Q: The target is a transmembrane and TPR repeat-containing protein from Thoracicalcarea, possibly a single domain of it.

Target sequence: MANYEEAESWFKKALEIQPAMVHAHLFYGKMLAKNKTRVDEAEGWFHRAQTTAPNNYVVYLHYGQFLYETGRLREAAAVYVRGTELAPSEYDLTFNLANVYRELGRYQQAEDFYRRAARIRPEDVQSHRNLGAILHLTGQLREAEAAYLTALRLSPGDHVTEVNLERLYNVMERHDLQPRDATPERRERRARSAANGT

Starting binder: MSDEERERLERENREARRELREAIREASPEDRIILRILLGAEFVFAQLLSDDDPEARELRREIGADPEVRRILRELGLGHVLPRE

In silico complex, binder last:
């Protein structure tokens, strides 16, 4: 924050030299948005970028981030959708859209986009972990387990994923407790897991 | 600011710097000057990297790679962003 005026001087110089440069619009808008009293001014720059370069996915990545930060979730989703149509293999657009759908309670769409993100970067733990969480939330417990185990394989010892998986196993035990579904093997695995996790 | 929010901001800022670096590689000589100025502004504004971070040192060298950018920054009183020799 101490450098706000200094940063603004840089952006203003860039805009003086090249008023139509889309990157200058986007990054100035990003800077302005950190000041709550200048949010409307920031949005004006995102609109200008969109007018200047309507087919550049970077516009929709930045505008979507702005809308998300200001709590305008439905609008953020619409803007991110446009970005993913322009750049279907862009990880951040895809992952961010999934997060917005999750916050909107649109869980099937969140699942679909987390799966896409995991295909774009199969080695990225966050997509698998978030996929596991959405699958758990929607009651697809065996698929949630598979996603969490993938996340642990990619990042062994990830405490967050281990905690999430333990919570999942507790729920799975309740769902599998039909008279014939409570197998000793599951109980033994959980007992060993609990002892090792302490 | 939560640790999760800080980590998200760090990821977004890294992507933003990567985006500008790619734009610089593809740009005309005139647009490169402007894009390096923008890279400097993003570096100053983000304040997420310590001066000792190797990435911060590399960013300062990239910002100051063009003599015309160095001249403009000094004229604006912003020369302290440039690499120390």

A: All structures and changes in binding here are predictions, not measurements.

Q: What happens when the binder takes E to L at position 12 and L to F at position 78?

A: The modelled interface deteriorates sharply. Binder L12 still touches target Q65 and sheds the like charge near E69, while F78, in a loop, adds target S9 to its contacts with E6 and W10. These contacts don't explain the loss, so the starting design remains the running best.

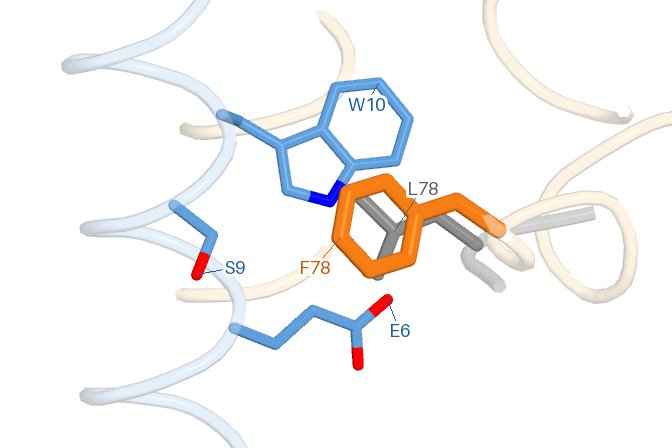
L to F at position 78 beside target E6, S9 and W10, with the old side chain gray, the new one orange and target residues blue. Each close-up shows one of several predicted models, with close polar atoms joined by dashes; a bond that most other predictions lack is treated as absent in the text.

Q: What about L to V at position 38 and G to S at position 40, in the second helix?

A: The pair is computed to be unfavorable and is dropped. Binder L38 nestles among target F11, A14, H23 and A24, whereas the shorter valine meets only A24 and F27. S40 rests against target W10, which glycine merely grazed. An underfilled pocket may be responsible.

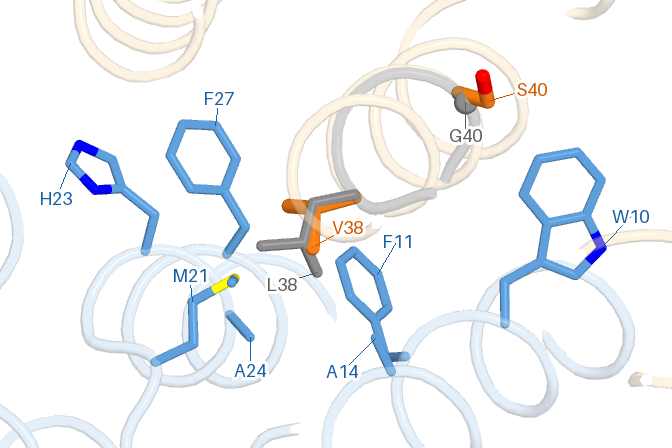
L to V at position 38 and G to S at position 40, near target W10, F11, A24 and F27.

Q: And L to Q at position 38, F to V at position 45 and L to Q at position 73?

A: This design is computed to be strongly unfavorable, with no reliable placement on the target. Polar glutamines replace leucines facing target F11 and W10, and valine replaces a ring that reached target Y4, A7, M31 and K34. Lost hydrophobic packing is the likely cause.

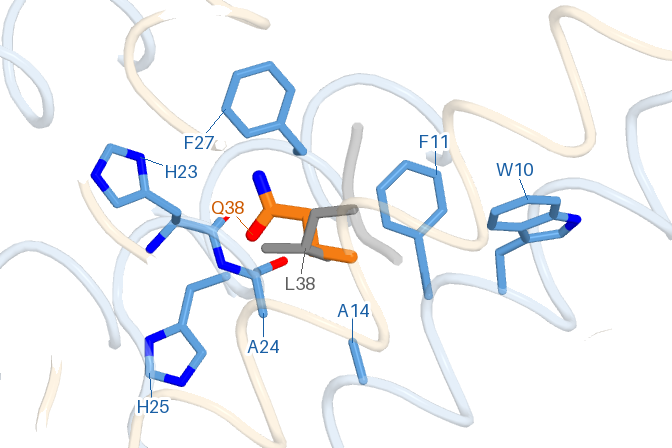
L to Q at position 38, overlaid on the earlier pose, near target F11, A14, H23 and A24.

Q: How do N to E at position 13, L to D at position 38 and G to F at position 40 fare?

A: The modelled interface deteriorates badly, and the binder's position becomes uncertain. Binder N13 had hydrogen-bonded to target K30. Aspartate would bring charge into a largely nonpolar pocket, and phenylalanine might crowd target W10, but their effects can't be separated.

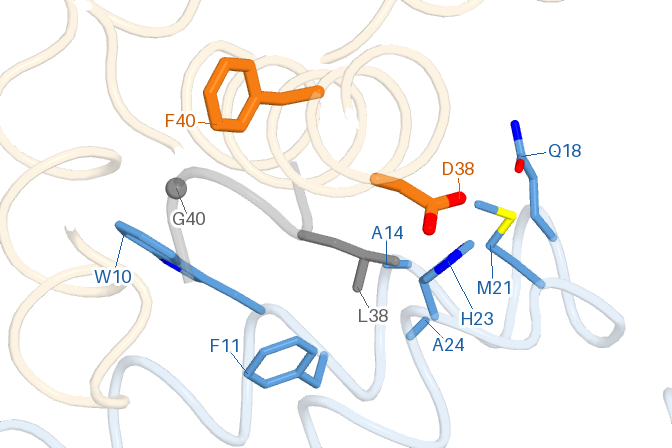
L to D at position 38 and G to F at position 40, near target W10, F11 and A14.

Q: What does E to D at position 12 do?

A: The modelled interface holds about level, so the substitution isn't kept. The shorter acid trades contact with target Q65 for a salt bridge to K34, still near E69. Binder R8 loses its own bridge to target E69, perhaps offsetting the gain.

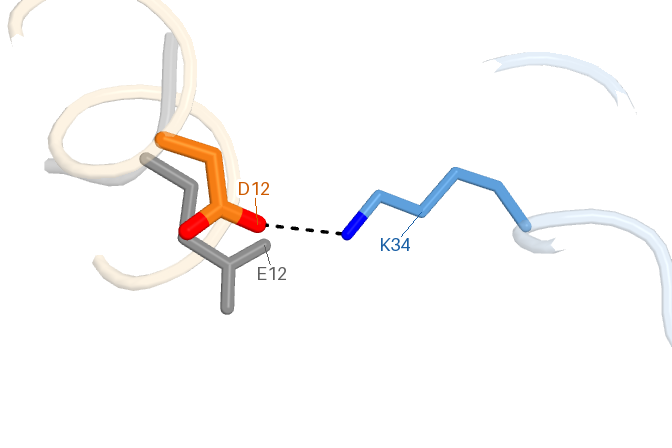
E to D at position 12 near target K34, with the old binder overlaid on the new pose.

Q: Suppose we take R to M at position 11, D to S at position 31 and L to M at position 73?

A: Together they are computed to be very unfavorable, leaving no dependable pose. Binder R11 had formed a salt bridge with target D92, which methionine cannot do. Binder D31 and L73 had touched target M21 and W10, respectively. Any of the substitutions could be responsible.

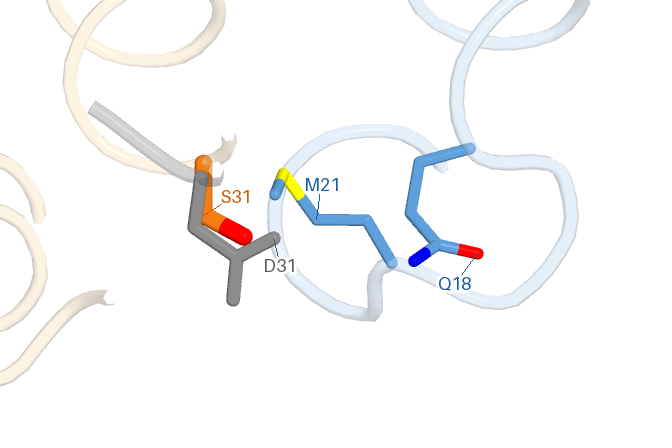
D to S at position 31, overlaid on the earlier pose, near target Q18 and M21.

Q: What about F to Y at position 45?

A: It is computed to be roughly neutral and isn't adopted. Tyrosine lies against the same target residues, Y4, A7, M31 and K34, so its hydroxyl seems tolerated without adding anything.

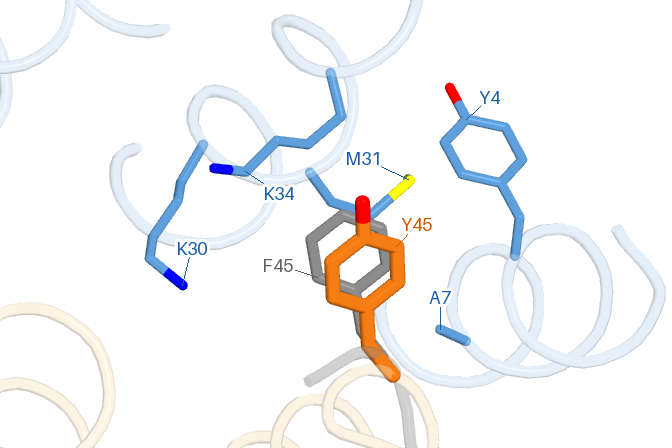
F to Y at position 45 among target Y4, A7, M31 and K34.

Q: And A to Y at position 16, D to N at position 31 and L to M at position 78?

A: The modelled interface deteriorates severely, with no trustworthy arrangement. Binder A16 sat against target F27, where tyrosine may not fit. However, the residues facing target M21, E6 and W10 change too, so crowding is only one possibility.

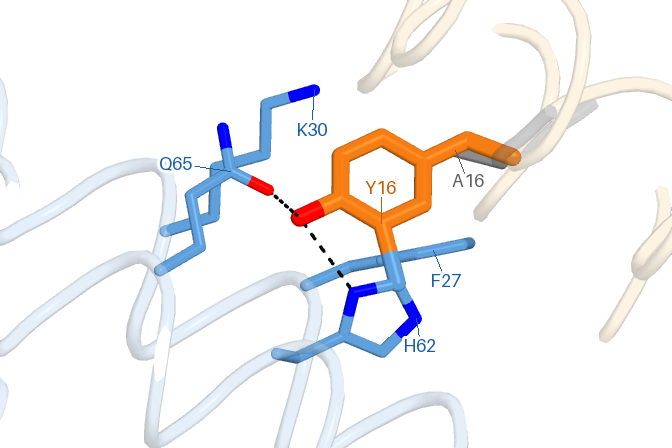
A to Y at position 16 near target F27, K30, H62 and Q65.

Q: How about I to L at position 37 and V to L at position 81?

A: The modelled interface is essentially unchanged. Both binder positions touch target W10 before and after, suggesting that similar aliphatic side chains serve equally well. The starting design is still the running best.

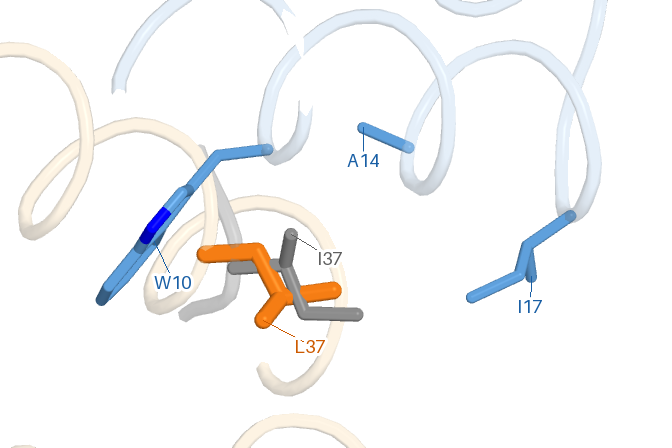
I to L at position 37 near target W10, A14 and I17.

Q: What follows from L to F at position 76, in the fourth helix?

A: The substitution is computed to be unfavorable and is set aside. Both side chains lean on target K13, so the ring adds bulk without finding another partner. The contacts offer no clearer explanation.

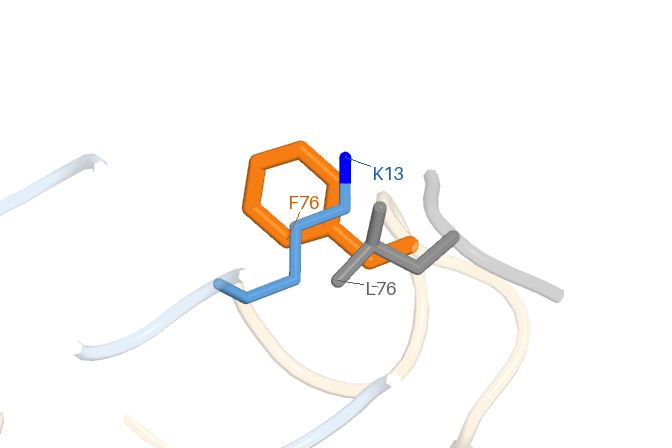
L to F at position 76 beside target K13.

Q: And L to M at position 20, in the first helix?

A: The modelled interface deteriorates greatly, and the binder can't be placed with confidence. Binder L20 fitted against target H23 and F27. Methionine is also hydrophobic, so leucine's branched shape may be what matters.

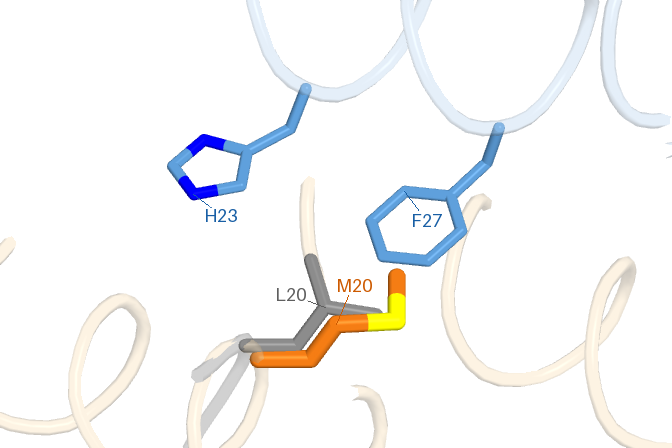
L to M at position 20 beside target H23 and F27.

Q: What comes of I to T at position 34 and H to Q at position 80?

A: The modelled interface improves, making this the running best. Binder T34 keeps target A14, Q18 and M21 but leaves I17, while Q80 preserves the hydrogen bond to target E6. Threonine's hydroxyl may suit the polar Q18, though neither substitution is tested alone.

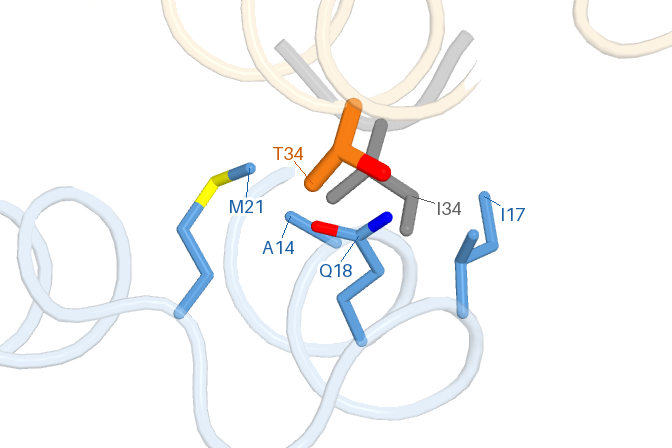
I to T at position 34 near target A14, I17, Q18 and M21.

Q: From there, what about R to K at position 8, N to D at position 13 and F to E at position 45?

A: The combination is computed to be highly unfavorable, and no convincing pose emerges. Binder R8 had engaged target Y68 and E69, while N13 only brushed K30. Putting a charge where the ring covered target Y4, A7 and M31 is a plausible cause.

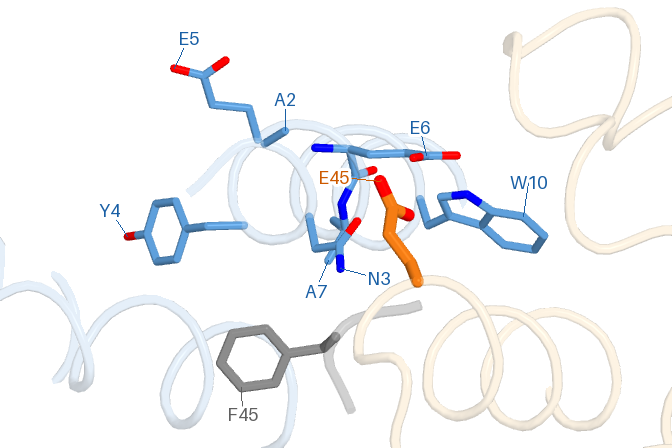
F to E at position 45, overlaid on the earlier pose, near target Y4, E6 and A7.

Q: And R to D at position 11, L to A at position 49 and L to F at position 73?

A: The modelled interface deteriorates markedly, and the binder shifts. In the running best, R11 touches target F95 and hydrogen-bonds to N96; aspartate keeps neither. Binder A49 loses a faint contact with target N3, while F73 still meets W10. The charge reversal may contribute.

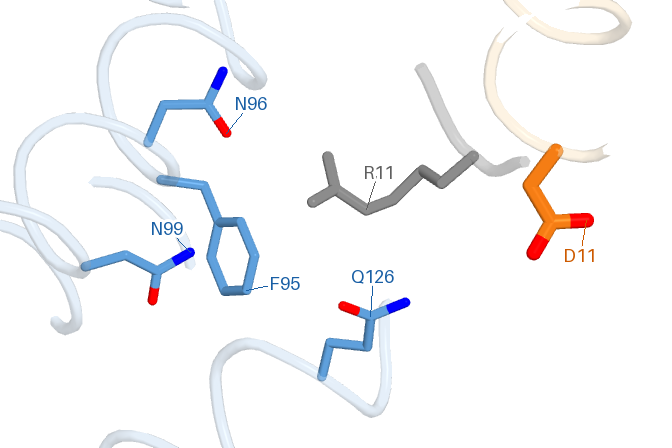
R to D at position 11 near target F95 and N96.

Q: What about F to M at position 45, A to S at position 46 and Q to H at position 80?

A: This design is computed to be favorable and becomes the running best. Binder M45 retains target Y4, A7 and M31 and exchanges K34 for F11, perhaps because a flexible chain reaches further into the nonpolar patch. S46 has no consistent partner, and the restored H80 hydrogen-bonds to target E6. The credit can't be divided.

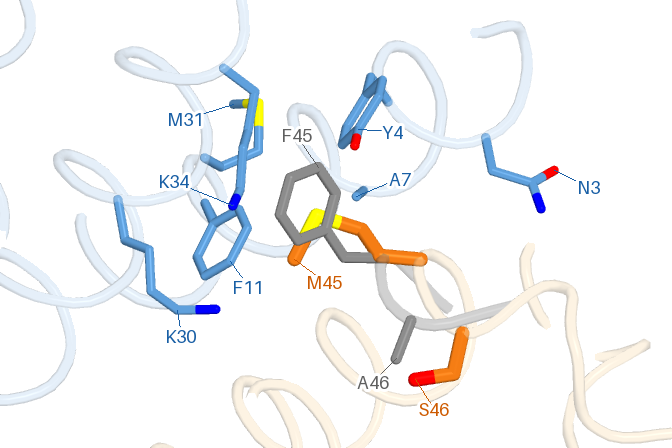
F to M at position 45 and A to S at position 46, near target Y4, A7, F11 and M31.

Q: What does L to D at position 76 do?

A: The modelled interface improves, and the substitution joins the running best. Aspartate still lies against target K13 and adds a salt bridge, which neither leucine nor phenylalanine can form. That probably explains the gain, although binder E42 loses its bridge to target K30.

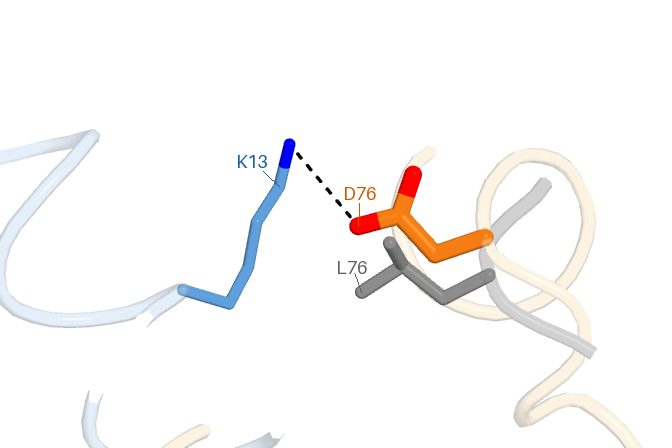
L to D at position 76 beside target K13.

Q: And D to V at position 31 with I to L at position 63?

A: The pair is computed to be strongly unfavorable and is discarded. Binder D31 hydrogen-bonded to target Q18 and rested on M21; valine scarcely reaches either. L63 gains contact with target W10, but losing the polar anchor may outweigh that.

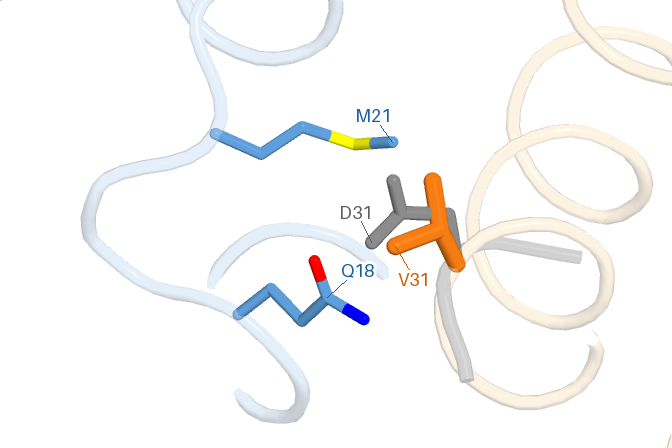
D to V at position 31 near target Q18 and M21.

Q: Which design is best overall?

A: The one carrying T34, M45, S46 and D76, whose modelled interface is confident and greatly improved over the start.

Its sequence is: MSDEERERLERENREARRELREAIREASPEDRITLRILLGAEFVMSQLLSDDDPEARELRREIGADPEVRRILREDGLGHVLPRE

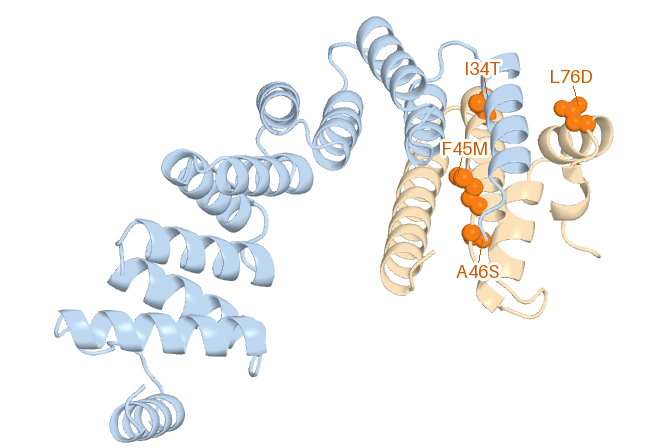
The final complex, with the target pale blue, the binder pale orange and side chains differing from the start as orange spheres.

Q: What does this target want from a binder?

A: The predictions favor a hydrophobic center along the binder's second helix: L38 against target F11, A14, H23 and A24, and methionine or an aromatic ring at position 45. Binder I37, A41, V44, L73, L78 and V81 surround target W10, while L20 and the small A16 meet target F27.

At the edges, they favor polar partners: binder D76 for target K13, D31 and T34 for Q18, E19 for H23 and H62, and histidine or glutamine at position 80 for E6.

They argue against methionine at position 20 and phenylalanine at 76. Less certainly, since other substitutions came along, they discourage smaller or polar residues at 38, charge at 45, bulk at 16 and replacing D31 or R11.